Client: What are the two sequences?

Consultant: The target is a STAS/SEC14 domain-containing protein from Hymenobacter, possibly just one domain of it: MNLRHLCTAPHVKVYFDSWNNWLYIEWEGALTLPAVQYACLEVAQCFVKHAYPRVLNSDAQVTSLPWEVVPWLTKHFFPYLELAGIEQLAWVHAPVVRAFGLSAQVREQLPYLNIGVFADLENATSWLQQTNPAYEGSHVPLPRPVAGETLLAQAVVHFKQALAHQGIDAELAARP

The starting design is a 64-residue minibinder: MMSRKEARELYRLLFNELYERYSIRNGGKPLSKKERKIIRRLAKKVLVIISGPEDEEDIEDFDD

Predicted structure:
């Protein structure tokens, strides 16, 4: 694992693993709906110029998750991830989080996304490493074709406008 | 604000992008009727997110 930091927002850090060539997303703390919405905007921006077909997502350090986050993610965020070209998602979940219900909803909404759910990072990493070695030996993110970049940039603009209308910013996202 | 004509054109672009991606995953083969239905549903969900229609029902006729 060789992590290059891409962004930080309240409750989330995003890295590129240049050794494995995948996106690593690490969540922590007591989440609120505004915090998740703001963090998802920052994550969405990471996909605009670069493709990350394999994603390692960990909420192992999350201490609470409000129920309102689940329908919001499935309706408003996970379709973005499909457009962004995610093919495999390894999902490490906290014991206190009901990731079972969320992963089932994602599978219903995104039937072509290959989702693995794990209790620990080692098993998630091993599972994700079994995928296509076409990315092997590359230490940089894949560039996104221009047409795809334009579509994702439009989605991010809409997302920013929606959050701005709701008064959701980094300060609100950081509040306990 | 996107016009309905502009939204219909964006839907076509989203569908074509998704179709090409899934065709490549299937070895370059044309997608089945069932697979195309799934992609149309997904393209409409993304269009609602991008363009701001209130729901998928408002754009259900974009497949015509």
């Amino acid at each position: 694992m060789n992590l290059r930091h891409l962004c930080t927002a309240p409750h989330v850090k995003v890295y590129f693993d240049s050794w494995n060539n995948w996106l690593y997303i690490e969540w922590e703390g007591a989440l609120t709906l505004p915090a998740v919405q703001y963090a998802c905007l920052e994550v969405a921006q990471c996909f605009v110029k670069h493709a990350y077909p394999r994603v390692l997502n960990s909420d192992a350090q999350v201490t609470s998750l409000p129920w309102e986050v689940v329908p919001w993610l499935t309706k408003h965020f996970f379709p973005y991830l499909e457009l962004a070209g995610i093919e495999q998602l390894a999902w490490v979940h906290a014991p206190v989080v009901r990731a079972f219900g969320l992963s089932a909803q994602v599978r219903e909404q995104l039937p072509y996304l290959n989702i693995g759910v794990f209790a620990d990072l080692e098993n998630a990493t091993s599972w994700l490493q079994q995928t296509n070695p076409a990315y092997e030996g590359s230490h940089v993110p894949l560039p996104r074709p221009v047409a795809g970049e334009t579509l994702l940039a439009q989605a991010v603009v809409h997302f920013k406008q929606a959050l701005a209308h709701q008064g959701i910013d980094a300060e609100l996202a950081a509040r306990p | 604000m996107m016009s309905r004509k502009e939204a219909r054109e964006l839907y076509r672009l989203l569908f074509n992008e998704l179709y090409e991606r899934y065709s490549i995953r299937n070895g370059g083969k044309p997608l089945s009727k069932k697979e195309r239905k799934i992609i149309r549903r997904l393209a409409k969900k993304v269009l609602v997110i991008i363009s701001g229609p209130e729901d998928e029902e408002d754009i259900e006729d974009f497949d015509d």

Client: Where is the site?

Consultant: It takes in the target's helical stretch from Lys75 to Leu83, the loop through Glu87, the segment from Gln109 to Tyr112, and a helical face from Leu151 to Ala162. Any residue we discuss numbered above 64 is the target's, and the rest are the binder's. All structures and binding outcomes here are computed estimates, and none has been measured. The starting design has no reliable placement on the target, so it has no contacts to quote.

Client: Could Glu17His, in the binder's first helix, give a tighter hold?

Consultant: No, the predicted hold is looser. The mutant has no reliable placement either, so contacts can't explain why. We keep the starting design.

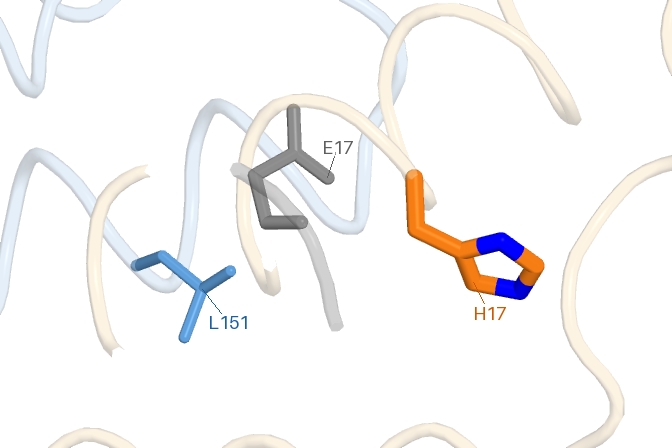
Glu17His near target Leu151, with the old side chain gray, the new one orange and target residues blue. The close-ups each come from a single predicted structure, whose polar contacts are dashed; the description keeps to bonds found in a majority of the models.

Client: Is Gly52Asp, in the loop after the second helix, a downgrade?

Consultant: Yes, a predicted downgrade. Aspartate adds charge and restricts a flexible backbone, but with the pose still uncertain, I can't blame either effect.

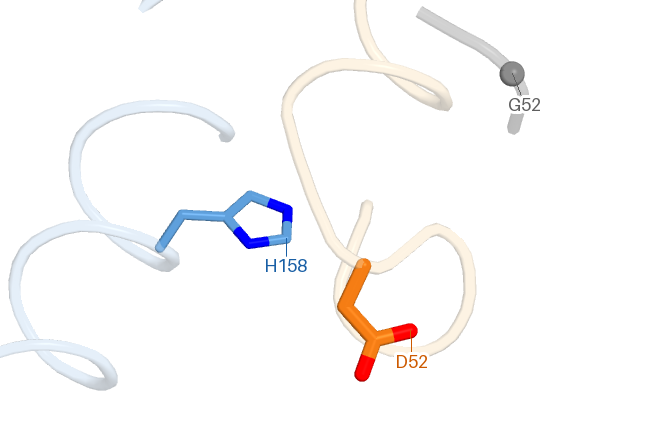
Gly52Asp near target His158, with the old binder overlaid on the new pose.

Client: If we make Ile38Leu in the second helix, do we lose affinity?

Consultant: No, predicted affinity is about the same. The two side chains are alike in size and greasiness, and the binding mode remains unresolved. We stay with isoleucine.

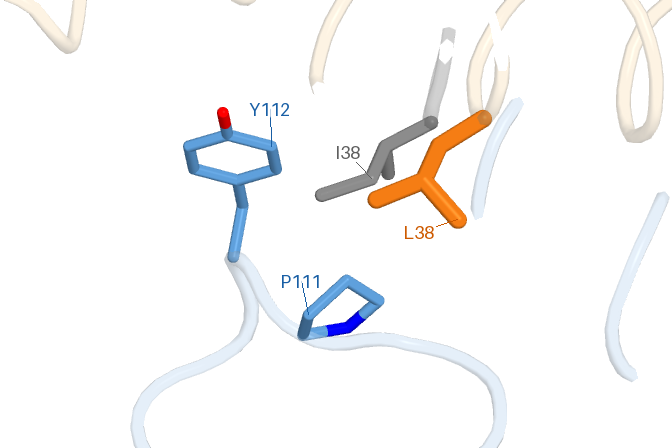
Ile38Leu beside target Pro111 and Tyr112.

Client: Arg21, in the first helix, has no known partner. Could Arg21Gln tighten the hold?

Consultant: Yes, the model gives a tighter hold. A credible pose emerges, with Gln21 hydrogen-bonding to the backbone of target Leu83. A shorter, neutral amide may suit that backbone better than a long, charged arginine. This becomes the best design so far.

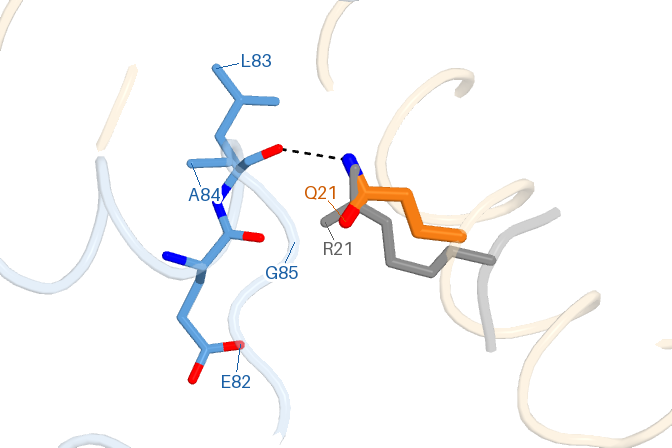
Arg21Gln with target Glu82, Leu83, Ala84 and Gly85.

Client: In that pose, Ile50 in the second helix rests on target Ala155 and His158, and its backbone hydrogen-bonds to His158. Is Ile50Met a step down?

Consultant: No, it's a large predicted upgrade. Met50 covers the same residues, though without the hydrogen bond. Elsewhere, binder Met2 reaches His158, Arg41 bonds to the Gln109 backbone and Leu42 meets Leu110, while Arg25 leaves Glu87. Flexible, unbranched methionine may let the whole binder settle better. It joins Gln21 in the best design so far.

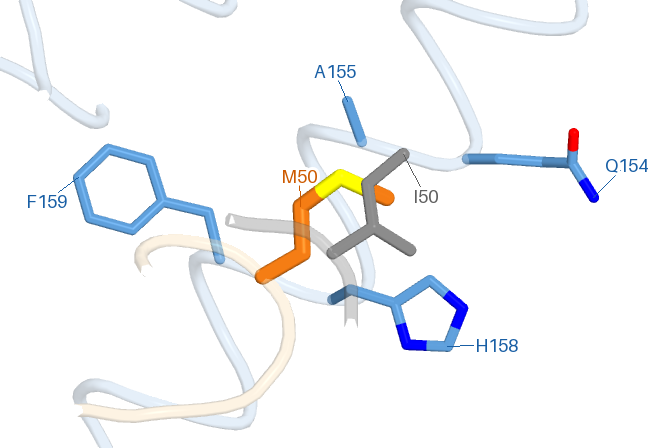
Ile50Met with target Gln154, Ala155, His158 and Phe159.

Client: Binder Gly52 only grazes target Ala162. Does Gly52Leu cost affinity?

Consultant: Yes, predicted affinity falls sharply. Leu52 finds no lasting partner, and binder Leu18, Tyr22 and Arg25 all lose contacts with target Glu82. In this background, the extra bulk may shift the binder without adding packing of its own.

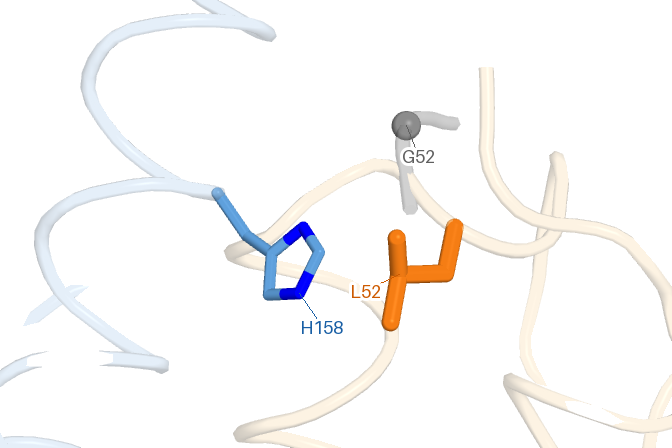
Gly52Leu near target His158, with the old binder overlaid on the new pose.

Client: Binder Ile38 leans on target Tyr112. Could Ile38Val improve the grip?

Consultant: No, the computed grip is looser. Valine still touches Tyr112, but binder Arg41 loses its hydrogen bonds to Gln109. Since leucine was tolerated, albeit without a clear pose, I suspect the position needs more nonpolar volume than valine offers.

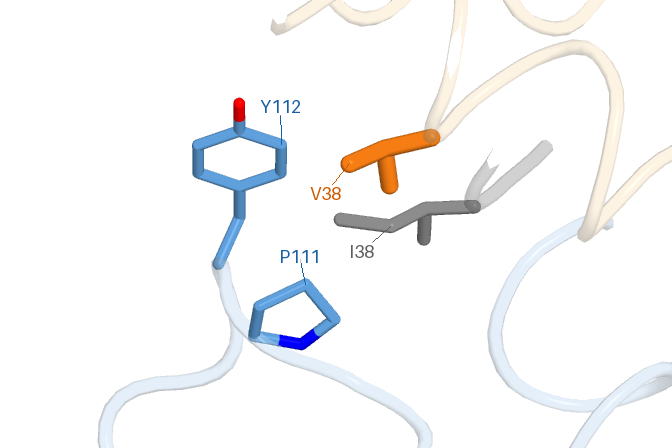
Ile38Val beside target Pro111 and Tyr112.

Client: Tyr22, in the first helix, hydrogen-bonds to target Glu82 and lies against both it and Tyr112. Should Tyr22Gln count as a downgrade?

Consultant: Yes, a large one in the prediction, and the binder no longer has a dependable pose. Glutamine can form hydrogen bonds, but it probably can't replace the ring's reach and broad surface.

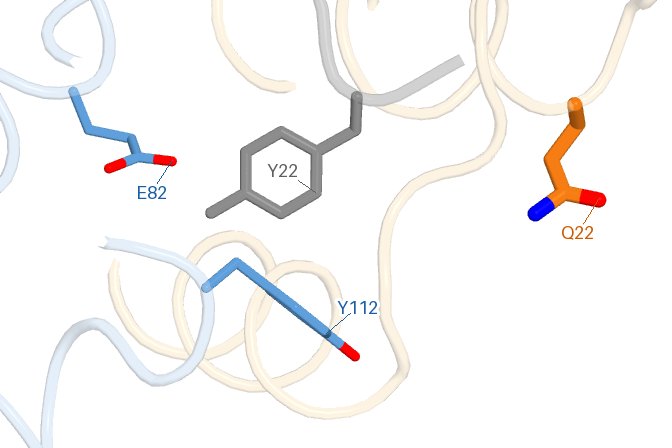
Tyr22Gln with target Glu82 and Tyr112, the mutant overlaid on the earlier design's pose.

Client: Lys45, in the second helix, runs along target Lys75, His76 and Pro79, with a backbone hydrogen bond to His76. Do we lose affinity with Lys45Arg?

Consultant: Yes, modelled affinity falls. Arg45 keeps Pro79 but trades Lys75 and His76 for a hydrogen bond to Gln109, and binder Arg25 loses its salt bridge to Glu82. The charge is unchanged, so the broader tip may be the poorer fit.

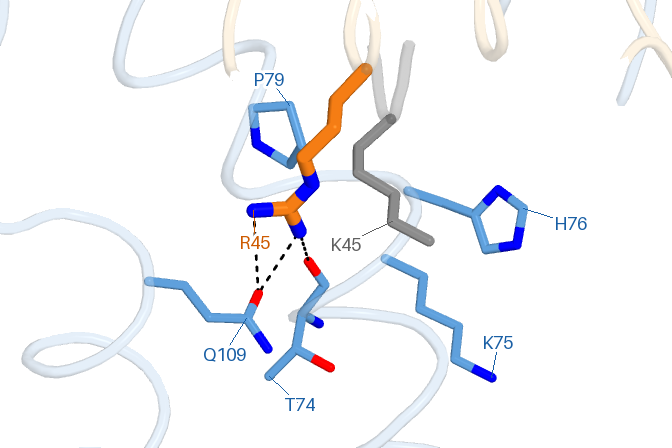
Lys45Arg with target Lys75, His76, Pro79 and Gln109.

Client: Pro53, in the binder's loop, sits against target Gln166. Could Pro53Gln hold on more tightly?

Consultant: No, a looser hold is predicted. Gln53 makes no consistent contact, and binder Met2 and Arg41 lose His158 and Gln109, respectively. Proline's rigidity may help position the loop.

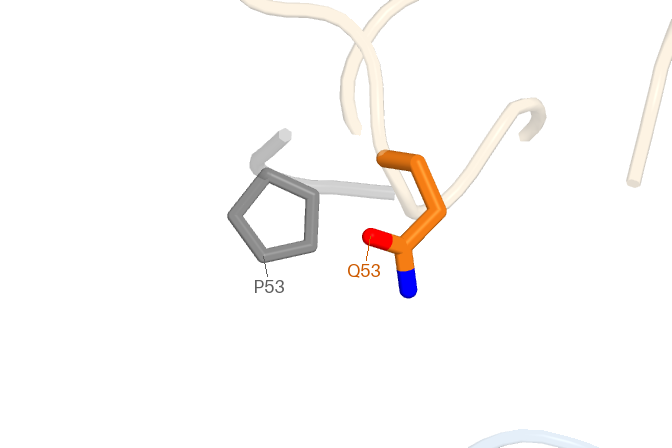
Pro53Gln, with the old binder overlaid on the new pose and no target residue near enough to draw.

Client: Take Tyr22Gln, Lys45Arg and Gly52Leu together. They replace the tyrosine on Glu82 and Tyr112, the lysine along Lys75, His76 and Pro79, and the glycine near Ala162. Is that a downgrade?

Consultant: Yes, a steep predicted downgrade. Gln22 touches Tyr112 but not Glu82, Arg45 contacts Pro79 and Gln109, and Leu52 rests on Ala162. Each mutation is unfavorable alone, and combining them brings no rescue, though I can't divide up the loss.

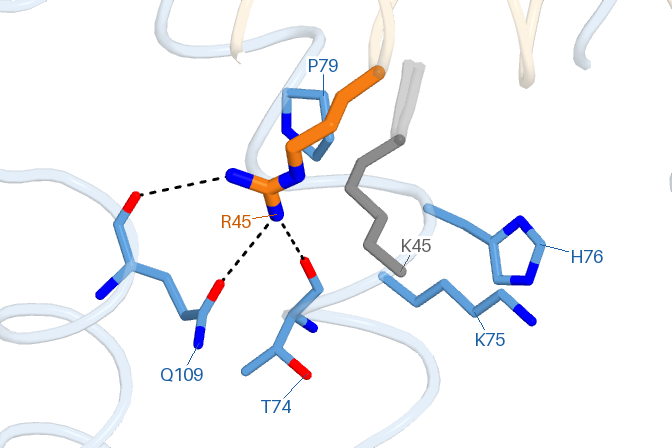
Lys45Arg within the triple mutant, with target Lys75, His76, Pro79 and Gln109.

Client: Val46, in the second helix, nestles against target Pro79 and Tyr80. Does Val46Leu give up affinity?

Consultant: Yes, the computed affinity drops. Leu46 keeps Pro79 but exchanges Tyr80 for Leu83, and binder Arg41 lets go of Gln109. The longer side chain may nudge the helix out of place.

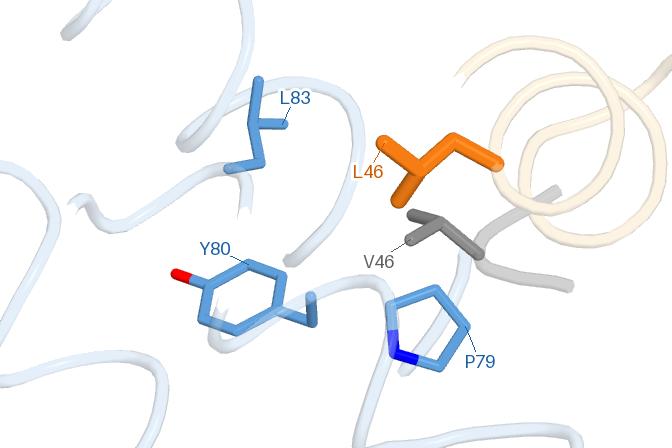
Val46Leu with target Pro79, Tyr80 and Leu83.

Client: Back to binder Tyr22, with its hydrogen bond to Glu82 and its packing there and on Tyr112. Could Tyr22Phe strengthen the hold?

Consultant: No, the predicted hold weakens, though less than with glutamine. Phe22 stays on Tyr112 but loses Glu82, having no hydroxyl to offer it. Taken together, the substitutions suggest that both ring and hydroxyl contribute.

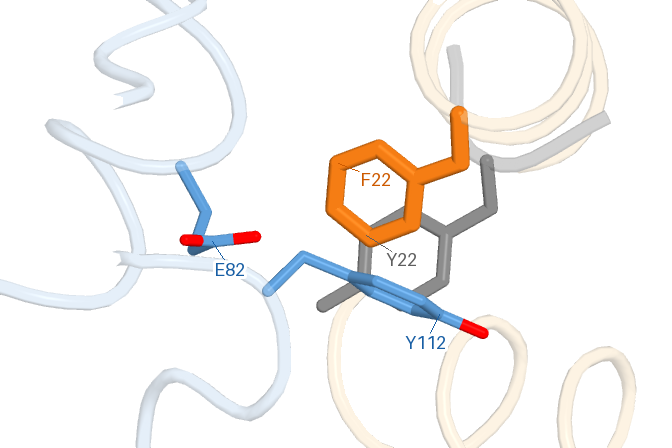
Tyr22Phe with target Glu82 and Tyr112.

Client: Arg25, in the first helix, forms a salt bridge with target Glu82 and a hydrogen bond to the Ile86 backbone. Is Arg25Phe a step backward?

Consultant: Yes, a large one in the model, and the pose becomes uncertain. Phenylalanine offers neither charge nor a hydrogen-bond donor, which likely leaves it mismatched to this acidic patch.

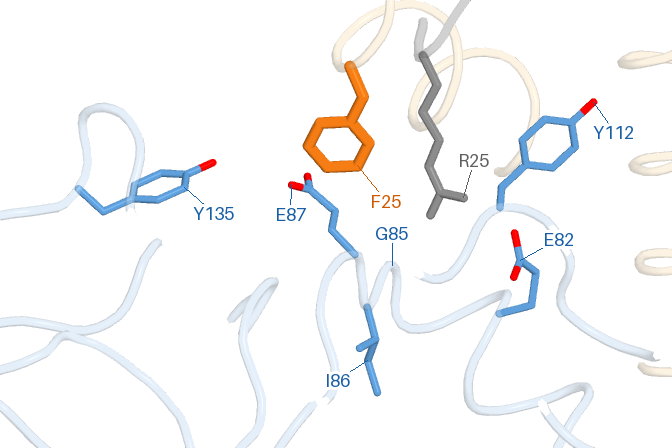
Arg25Phe with target Glu82, Gly85, Ile86 and Glu87.

Client: Binder Glu17 lies on target Leu83 and Leu151, Gln21 bonds to the Leu83 backbone, and Met50 covers Ala155 and His158. Do we lose affinity with Glu17Leu, Gln21Val and Met50Leu together?

Consultant: Yes, predicted affinity falls a long way, and no trustworthy pose remains. Valine can't make glutamine's side-chain hydrogen bond, and leucine is less adaptable than methionine. Those are plausible causes, but none of the three mutations is isolated.

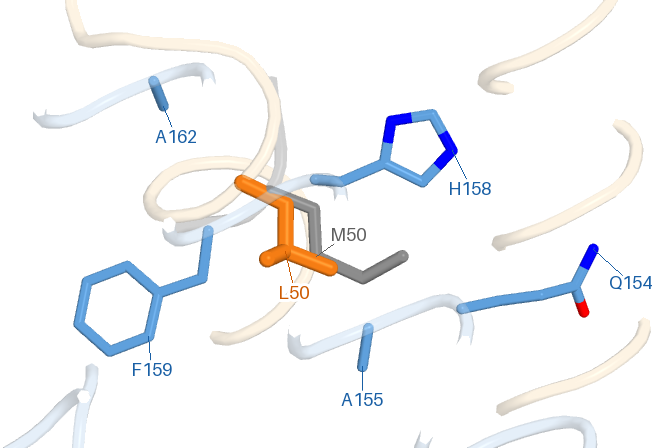
Met50Leu within the triple mutant, overlaid on the earlier design's pose, with target Ala155, His158 and Phe159.

Client: Leu42, in the second helix, touches target Pro79 and Leu110. Could Leu42Phe give a firmer hold?

Consultant: No, the modelled hold is looser. Phe42 reaches Glu82, Gln109 and Leu110 but leaves Pro79, and binder Lys45 comes off Lys75. The ring may be too bulky to sit there without displacing its neighbors.

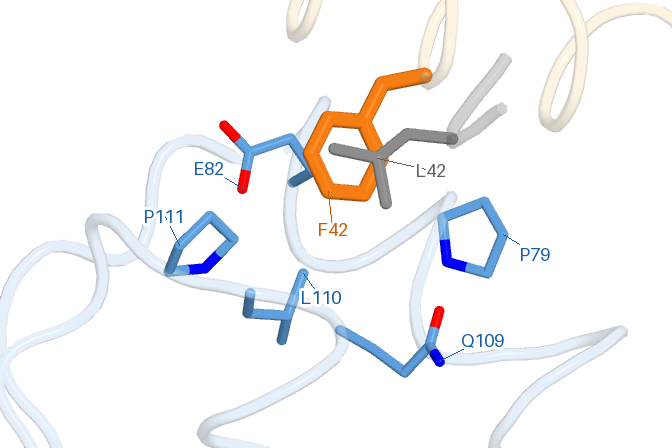
Leu42Phe with target Pro79, Glu82, Gln109 and Leu110.

Client: Glu35, in the second helix, lies against target Tyr112. Should we consider Glu35Gln a downgrade?

Consultant: Yes, a large predicted downgrade. Gln35 only brushes Tyr112, and binder Leu18 and Tyr22 stop packing on Glu82. The contacts don't explain so big an effect. The lost charge might matter within the binder's own lysine- and arginine-rich helix.

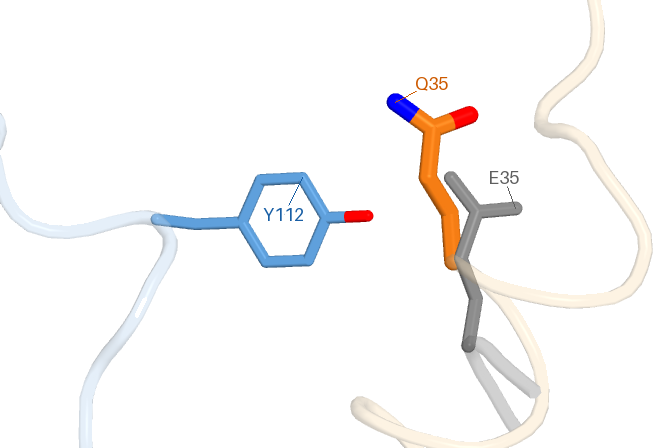
Glu35Gln beside target Tyr112.

Client: Binder Leu14, in the first helix, touches target Leu83 and Leu151. Ile49, in the second, meets Trp72, His76 and Phe159, and Gly52 skims Ala162. Do Leu14Ile, Ile49Phe and Gly52Leu together cost affinity?

Consultant: No, we gain predicted affinity. Ile14 keeps the same partners, Phe49 gives up Trp72 and sits among His76, Phe77, Tyr80 and Phe159, and Leu52 now lies on His158. Binder Arg25 switches its salt bridge from Glu82 to Glu87. A ring in an aromatic cluster is an appealing explanation, but no single mutation can take the credit. Since Gly52Leu is harmful alone, its effect may depend on its neighbors. All three are carried forward.

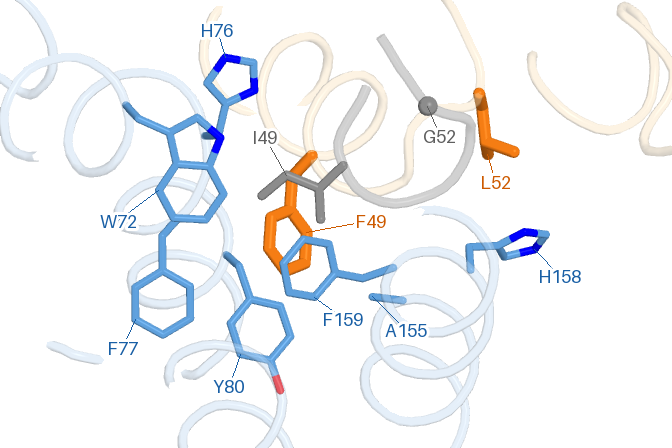
Ile49Phe and Gly52Leu with target His76, Phe77, Tyr80, His158 and Phe159.

Client: Which design comes out best overall?

Consultant: That one, carrying Leu14Ile, Arg21Gln, Ile49Phe, Ile50Met and Gly52Leu. It has a confidently modelled interface and is predicted to bind far better than the start.

Its sequence is: MMSRKEARELYRLIFNELYEQYSIRNGGKPLSKKERKIIRRLAKKVLVFMSLPEDEEDIEDFDD

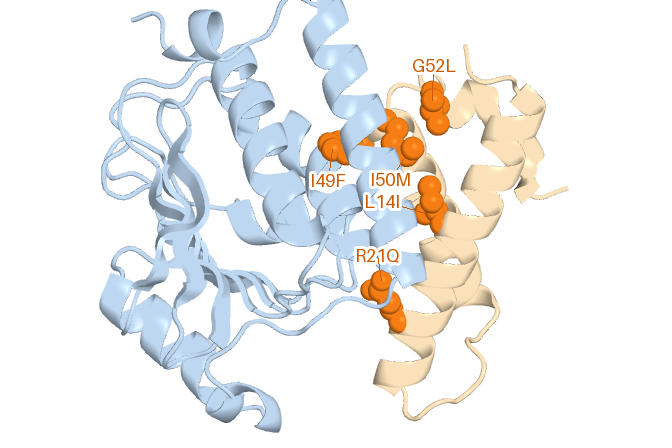
The final complex, with the target pale blue, the binder pale orange and the side chains that differ from the start as orange spheres.

Client: So what does this target want from a binder?

Consultant: The predictions favor two helices that combine fitted nonpolar packing with a few well-placed polar groups. On the binder's first helix, Ile14, Glu17 and Leu18 cover target Leu83, and the first two also reach Leu151. Beside them, the models prefer a neutral amide at 21 for the Leu83 backbone, tyrosine at 22 for Glu82 and Tyr112, and arginine at 25 for the acidic patch of Glu82 and Glu87.

On the second helix, they favor glutamate at 35 and isoleucine at 38 against Tyr112, with Arg41 bonding to Gln109. Around Pro79, leucine at 42, lysine at 45 and valine at 46 each outdo a larger replacement. Flexible methionine at 50 suits Ala155 and His158, and proline at 53 is worth keeping. Phe49 in the aromatic cluster and Leu52 on His158 are supported only as a set with Ile14.

The predictions argue against crowding Pro79, shrinking position 38, removing the charge at 35, stripping the polar groups from 21, 22 and 25, or replacing Gly52 on its own.